Changing a nanobody against Plasmodium falciparum P36

The target is the 6-Cys domain of sporozoite surface protein P36: FIKGCDYGNNKGKHQFLTNTLKQEENFLCEINANPGEVVGMNCINFEEYTTTTTINNKKKKHQNKNNKNNFDVIQLRPPHCFSNVSISMSFLRVVTMNVNNLLPEAKYYPEVYSFPKDKKFQKYSTISYLWIPENVPHDILFYCHCNFPQGKGIGLFNINKTVES

The binder begins as this nanobody (VHH): QWQLVESGGGLVQAGGSLRLSCTASGFSFSRFLVGWYRQTAGNEREWVAFITLSGVPRYADSVKGRFTISRDNAKNTVYLQMNSLKPEDTAVYYCATRIVDTGPDFTLEEYWGQGTPVTVSS

The site lies mostly on the target's strands, where nonpolar and aromatic residues such as L28, V94, L141, Y143 and I154 mix with polar ones such as E30, K152 and N158. Target loops add S90, F91 and D139. Numbering is sequential along each chain and follows no antibody scheme.

All structures and outcomes here are computational predictions, and none comes from an assay. Each variant is made from, and compared with, the best design so far, called the template. The first template is the starting nanobody, which has no reliable placement on P36.

What do R31H in CDR1 and R98I and D101W in CDR3 do? Predicted binding stays just as poor. Trading these charges for rings and a branched hydrocarbon yields no trustworthy pose, so the template stands.

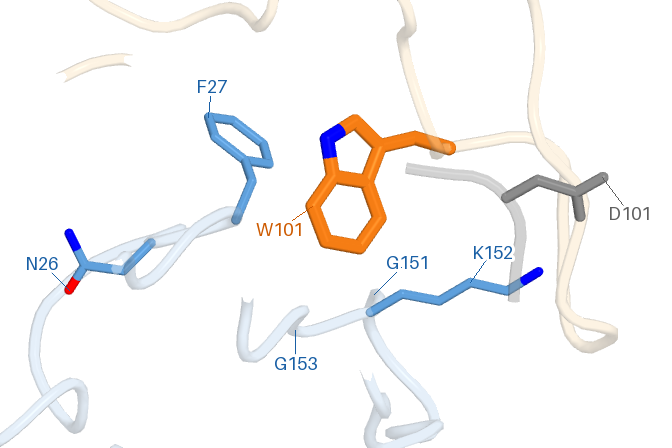
D101W near target N26, F27 and K152, with the old binder overlaid on the new pose, the old side chain gray, the new one orange and target residues blue. These views use one predicted model apiece and draw its polar contacts as dashes; a bond that most other predictions lack is treated as absent in the text.

How do S54Y and R58H, both in CDR2, fare? The variant is an equally poor predicted binder. The loop gains aromatic rings but finds no definite place on the target, and neither change is kept.

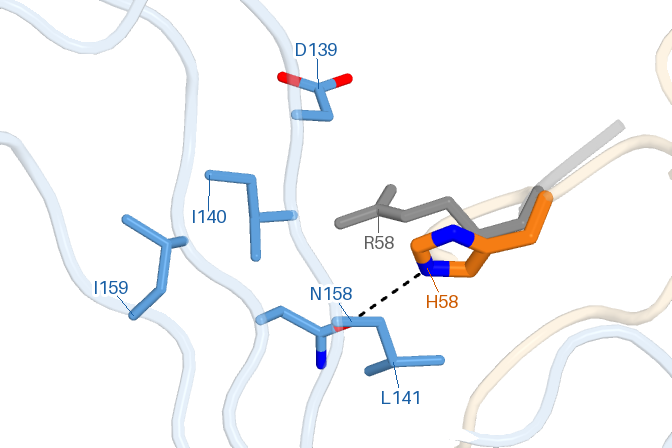
R58H beside target D139, L141 and N158.

What about R58F in CDR2 with D105E in CDR3? Predicted binding is no better, and the template stays. Phenylalanine removes a positive charge and glutamate lengthens an acidic side chain, but the pose remains uncertain.

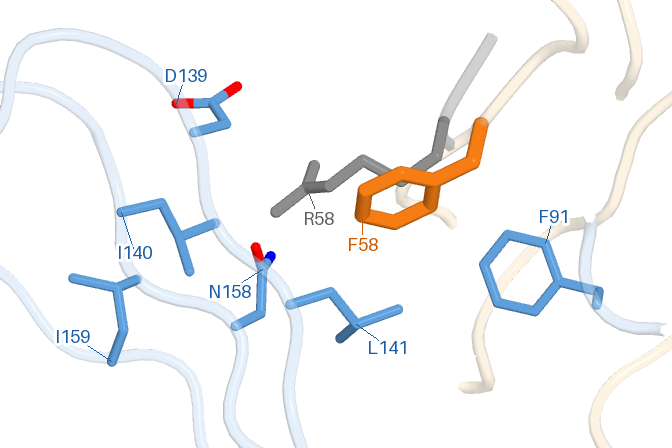
R58F with target F91, D139 and L141.

What follows from R31M, V56Y and D101M, one in each CDR? They leave predicted binding as weak as before and are dropped. Flexible, nonpolar methionines and a larger residue at 56 produce no dependable interface.

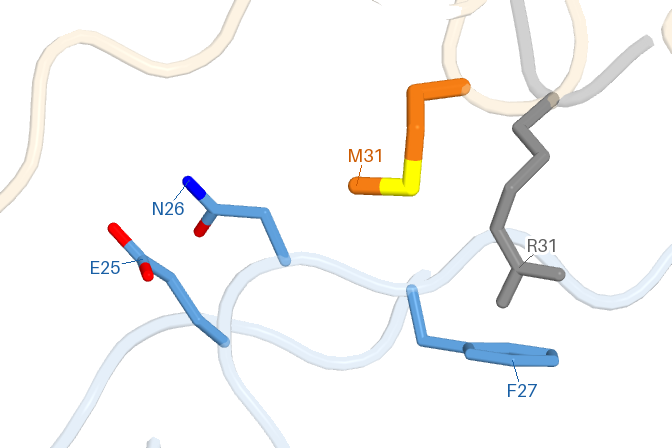
R31M near target E25, N26 and F27.

How does R58Y in CDR2 do alongside T102S and E110Y in CDR3? This variant is predicted to bind as poorly as the template, which stays. Tyrosine can both pack and hydrogen-bond, yet no clear pose emerges.

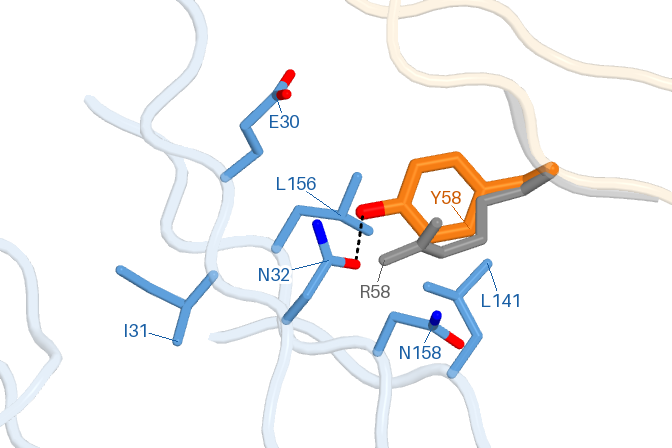
R58Y near target E30, L141 and N158, with the old binder overlaid on the new pose.

What happens with S54L in CDR2 and D101T and T102G in CDR3? Predicted binding remains poor. A more hydrophobic CDR2 and a presumably more flexible CDR3 leave the placement unresolved, and nothing is carried forward.

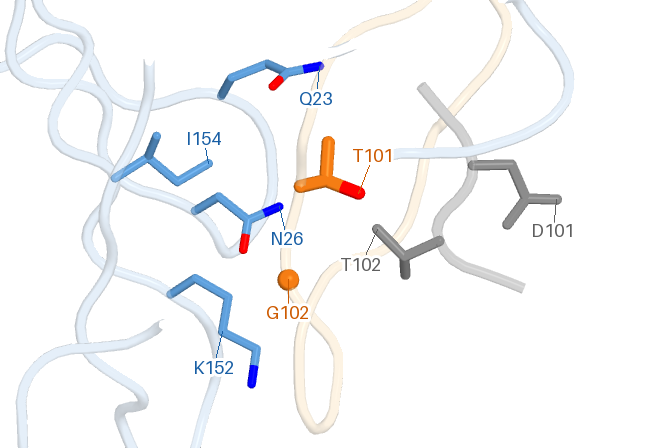
D101T and T102G in overlay, near target N26, K152 and I154.

What is the effect of V100L and D101V, neighbors in CDR3? They are predicted neither to improve nor to impair binding. The stretch becomes greasier without acquiring credible contacts, so the template is unchanged.

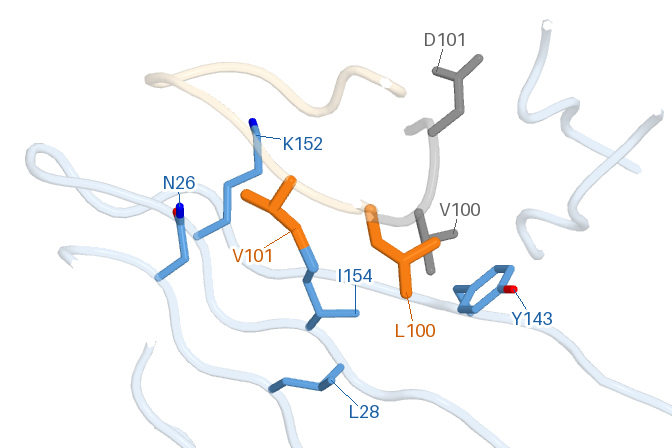
V100L and D101V in overlay, with target L28, Y143 and I154.

What comes of pairing T52N in CDR2 with D101W in CDR3? The result is an equally weak predicted binder and is set aside. With an amide for a hydroxyl and a bulky ring for an acid, the pose is still doubtful.

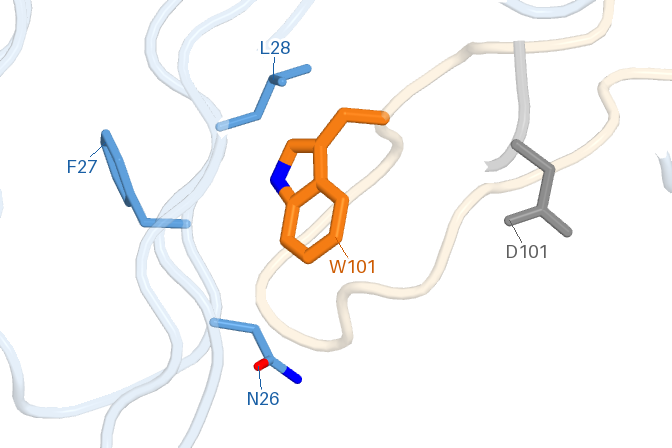
D101W in overlay, beside target N26, F27 and L28.

And T52K in CDR2 with D101I and E110V in CDR3? Predicted binding stays at the same low level. The nanobody becomes more positive but has no convincing fit, and the starting sequence remains the template.

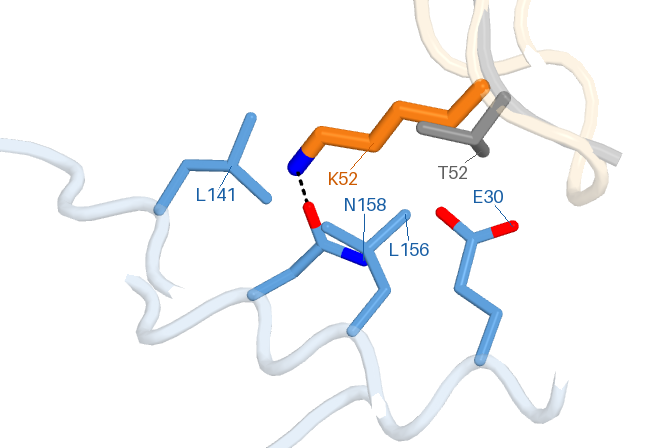
T52K near target E30, L141 and L156.

What do S54L and R58Y do together in CDR2? They are predicted to boost binding greatly, and the variant becomes the template. A defined interface appears where there was none. Binder L54 rests against target E30 and hydrogen-bonds to it through the binder's backbone. Binder Y58 lies against target F91 and L141 and hydrogen-bonds to N158, as suits a ring with a polar tip. Each change has appeared with other partners without benefit, so the gain may depend on the pairing, or those partners may have masked it.

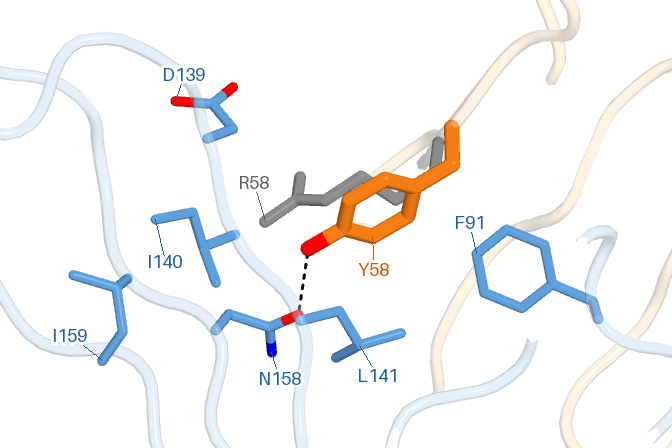
R58Y among target F91, L141 and N158.

What results from Y58R in CDR2 with R98E in CDR3? Predicted binding is about the same, so the template stays. Binder R58 gives up the ring's contacts with target F91 and L141, but forms a salt bridge with D139 and hydrogen bonds to N158 and N160. Binder position 98 exchanges a hydrogen bond to the backbone of target F91 for bonds to S88 and Y143, and leans on F91.

The pose shifts, bringing binder W2 and R31 to target residues 22 to 24, while binder L33, Y37 and W47 lose their packing against target L28, L92 and S90. Gains and losses seem to cancel.

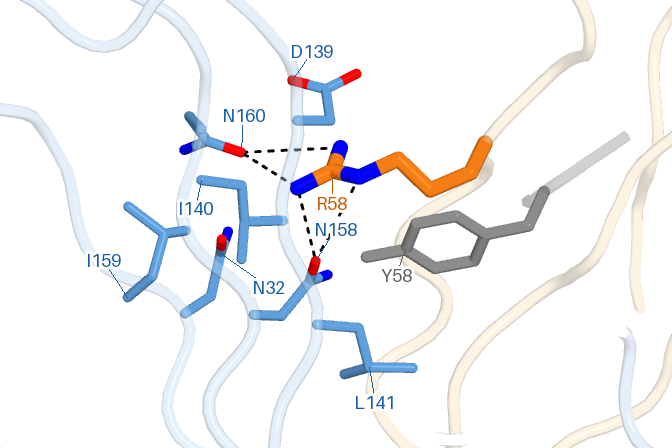
Y58R with target D139, N158 and N160.

How do F32Y, L53P and T102D, one in each CDR, fare? The variant is a far poorer predicted binder, has no reliable pose and is discarded. In the template, F32 makes no steady contact, L53 touches target L28 and bonds through its backbone to target E30, and T102 sits against target H145, K152 and I154. A charge beside nonpolar I154 may be costly, but no change is tested alone.

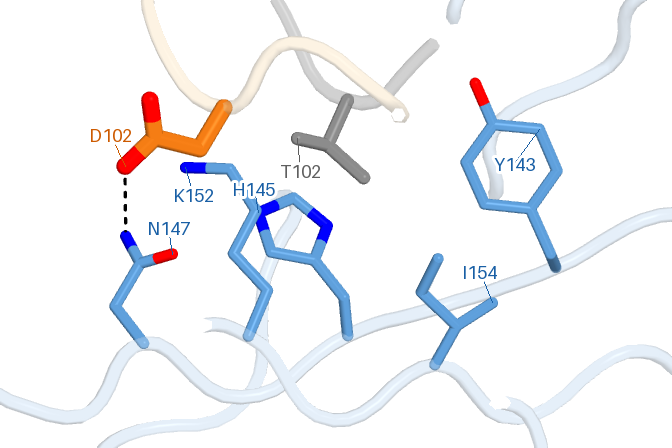
T102D beside target H145, K152 and I154.

What about F50Y and L54K in CDR2? Predicted binding is much weaker, with an uncertain pose, and the template is retained. Binder F50 had nestled against target F91 and L141, and binder L54 against target E30. An added hydroxyl at 50 may be hard to bury among hydrophobic neighbors, though this variant cannot separate its effect from the lysine's.

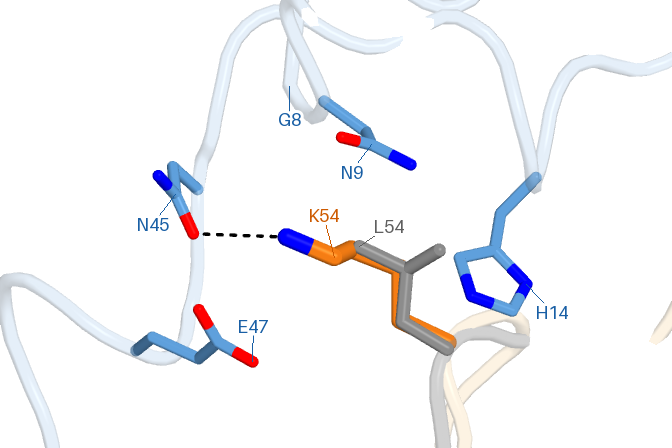
L54K in overlay, near target N9, H14 and E47.

What happens with V100I, F106L and L108F, all in CDR3? The variant is predicted to bind more tightly and becomes the template. Binder I100 keeps valine's contacts with target Y143 and I154 and also reaches L156. At binder position 106, phenylalanine lay against polar N26 and K152 of the target, whereas leucine meets Y143, H145 and I154. Binder F108 touches target V94, where leucine had no lasting partner.

The pose shifts, and binder D101 leaves target V94. The changes plausibly match nonpolar surfaces more closely, but the credit belongs to them as a group.

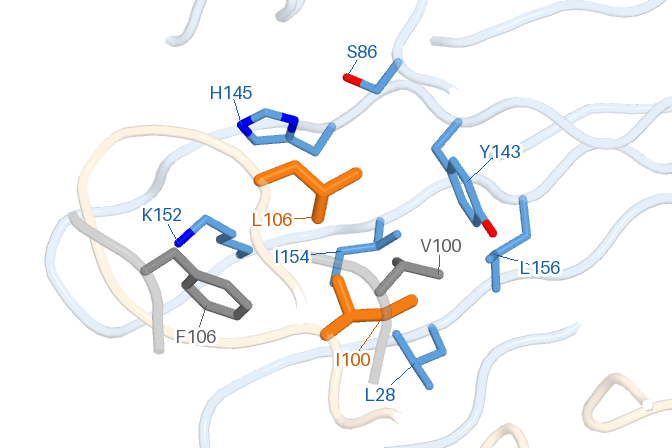
V100I and F106L with target Y143, H145, I154 and L156.

What is the effect of L53P and L54K in CDR2 with D105E in CDR3? They are predicted to improve binding greatly, and all pass into the new template. Binder P53 only grazes target L28 and E30, losing leucine's packing and backbone hydrogen bond. Binder K54 keeps the old contacts with target E30 and adds a hydrogen bond to that residue's backbone. Although their charges are opposite, no salt bridge is seen. Binder E105 bonds through its backbone to target K152, which aspartate hardly reached.

Elsewhere, binder R31 meets target F27, binder T52 meets target L156, and binder R98 hydrogen-bonds to target S88, suggesting a better seating overall. L53P and L54K each appeared earlier in a much poorer predicted binder, so their effect seems to depend on the surrounding sequence.

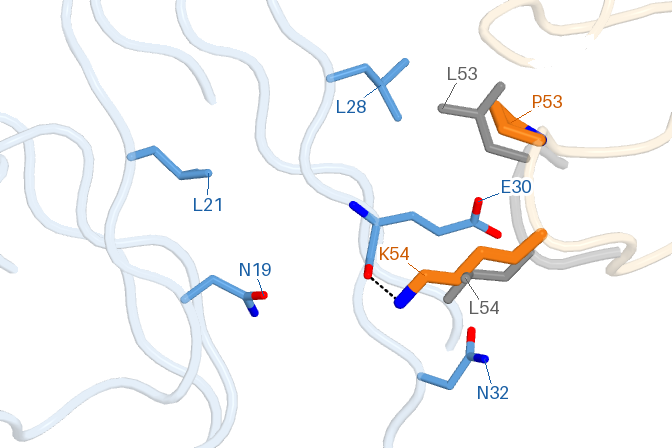
L53P and L54K near target L28, E30 and N32.

What do K54L and Y58R in CDR2 and L106F in CDR3 do? They are predicted to diminish binding sharply and are not kept. Binder L54 gains contact with target N19 but loses the bond to the backbone of target E30. Binder R58 touches only target D139, giving up F91, L141 and N158, this time without a salt bridge. Binder F106 trades target V94 for K152.

As the pose shifts, binder R31 moves from target F27 to Q23 and E24, and binder L33 and Y37 lose their packing with target L28 and L92. The broad loss of hydrophobic contact is a likely cause.

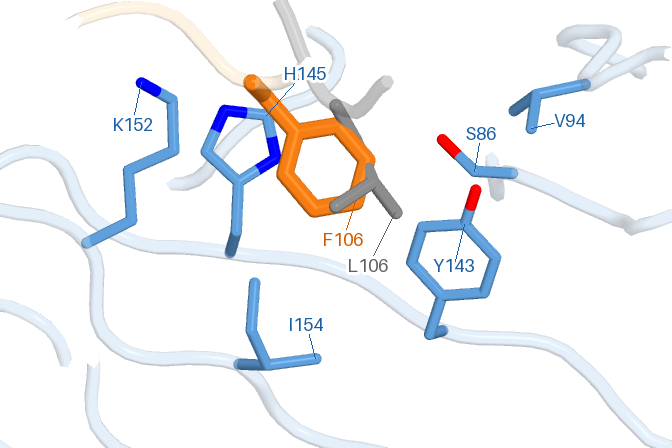
L106F among target V94, Y143, H145 and K152.

How do P104L and E105Y in CDR3 turn out? The variant is predicted to bind far more weakly and cannot be placed reliably, so the template stays. Both original residues hydrogen-bond through their backbone, P104 to target H145 and N147, and E105 to target K152. Removing proline's constraint and adding bulk may disturb the loop shape those bonds need.

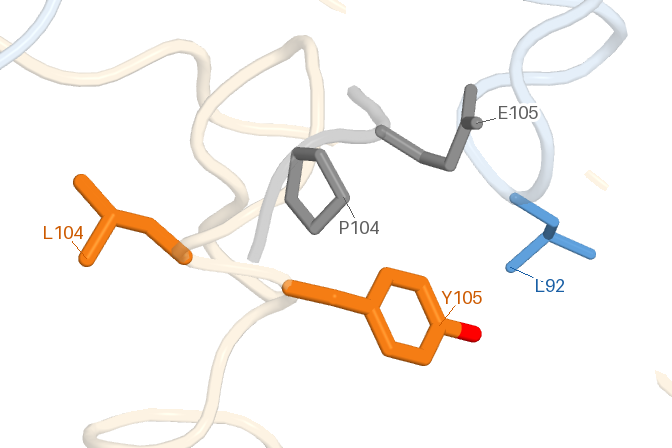
P104L and E105Y in overlay, with target L92.

What follows from L33E, K54Q and L106T, one in each CDR? They are predicted to impair binding severely, leave no dependable pose and are dropped. Binder L33 had contacted target L28, binder K54 had bonded to target E30, and binder L106 had covered target V94, Y143, H145 and I154. A charge at 33 and a small polar residue at 106 probably suit these largely nonpolar surfaces badly, though the glutamine may also contribute.

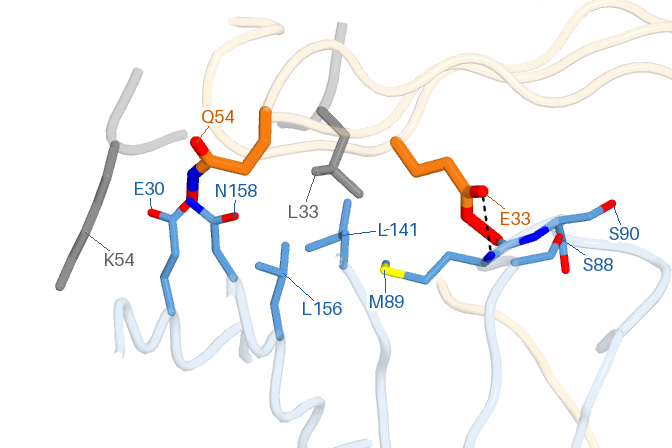
L33E and K54Q with target E30, S88, L141 and L156.

What comes of K54Y in CDR2 with D101P and F108I in CDR3? Predicted binding is far weaker and the pose becomes unclear, so the template stands. Tyrosine replaces the lysine bonded to target E30, and isoleucine replaces the ring lying on target V94 and Y143. Binder D101 had a backbone hydrogen bond to target K152, which proline, rigid and lacking an amide hydrogen, could disrupt. Any of these may be responsible.

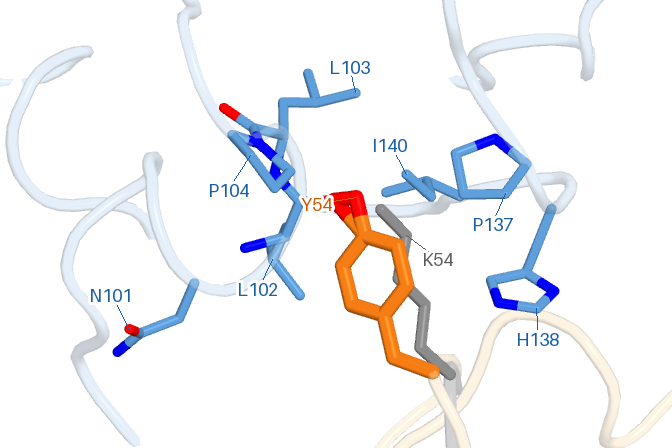
K54Y in overlay, near target L103, P104 and H138.

The best design overall carries L53P, S54K, R58Y, V100I, D105E, F106L and L108F. It is a far better predicted binder than the starting nanobody and has a confidently modelled interface.

Its sequence is: QWQLVESGGGLVQAGGSLRLSCTASGFSFSRFLVGWYRQTAGNEREWVAFITPKGVPYYADSVKGRFTISRDNAKNTVYLQMNSLKPEDTAVYYCATRIIDTGPELTFEEYWGQGTPVTVSS

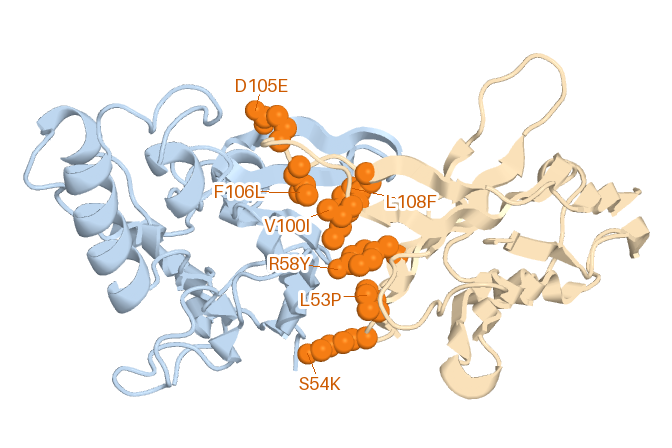
The whole final complex, with the target pale blue, the binder pale orange and side chains that differ from the start as orange spheres.

What does P36 want from a binder? The predictions favor hydrophobic coverage supported by hydrogen bonds. Around target S90, F91 and L92, they favor aromatic side chains: the binder's framework Y37 and W47, and F50 and Y58 in CDR2, with Y58 also bonding to target N158. Across target V94, Y143, H145 and I154, they favor the CDR3 combination of aliphatic I100 and L106 with aromatic F108. Binder L33 gives target L28 a nonpolar partner.

Among polar contacts, the favored design holds target E30 with binder T52 and K54, and target S88 and the L92 backbone with binder R98. The backbone of binder residues 101 and 103 to 105 bonds to target H145, N147 and K152, so loop shape probably matters there as much as side-chain chemistry.

The predictions argue against combinations that add polarity at binder positions 33, 50 or 106, put a charge at 102, introduce proline at 101 or remove it at 104. Arginine at 58 holds its own in the docked variant where new polar contacts accompany it, but not in the one where it merely touches target D139. Because every change comes with others, these preferences apply most firmly to the combinations tried.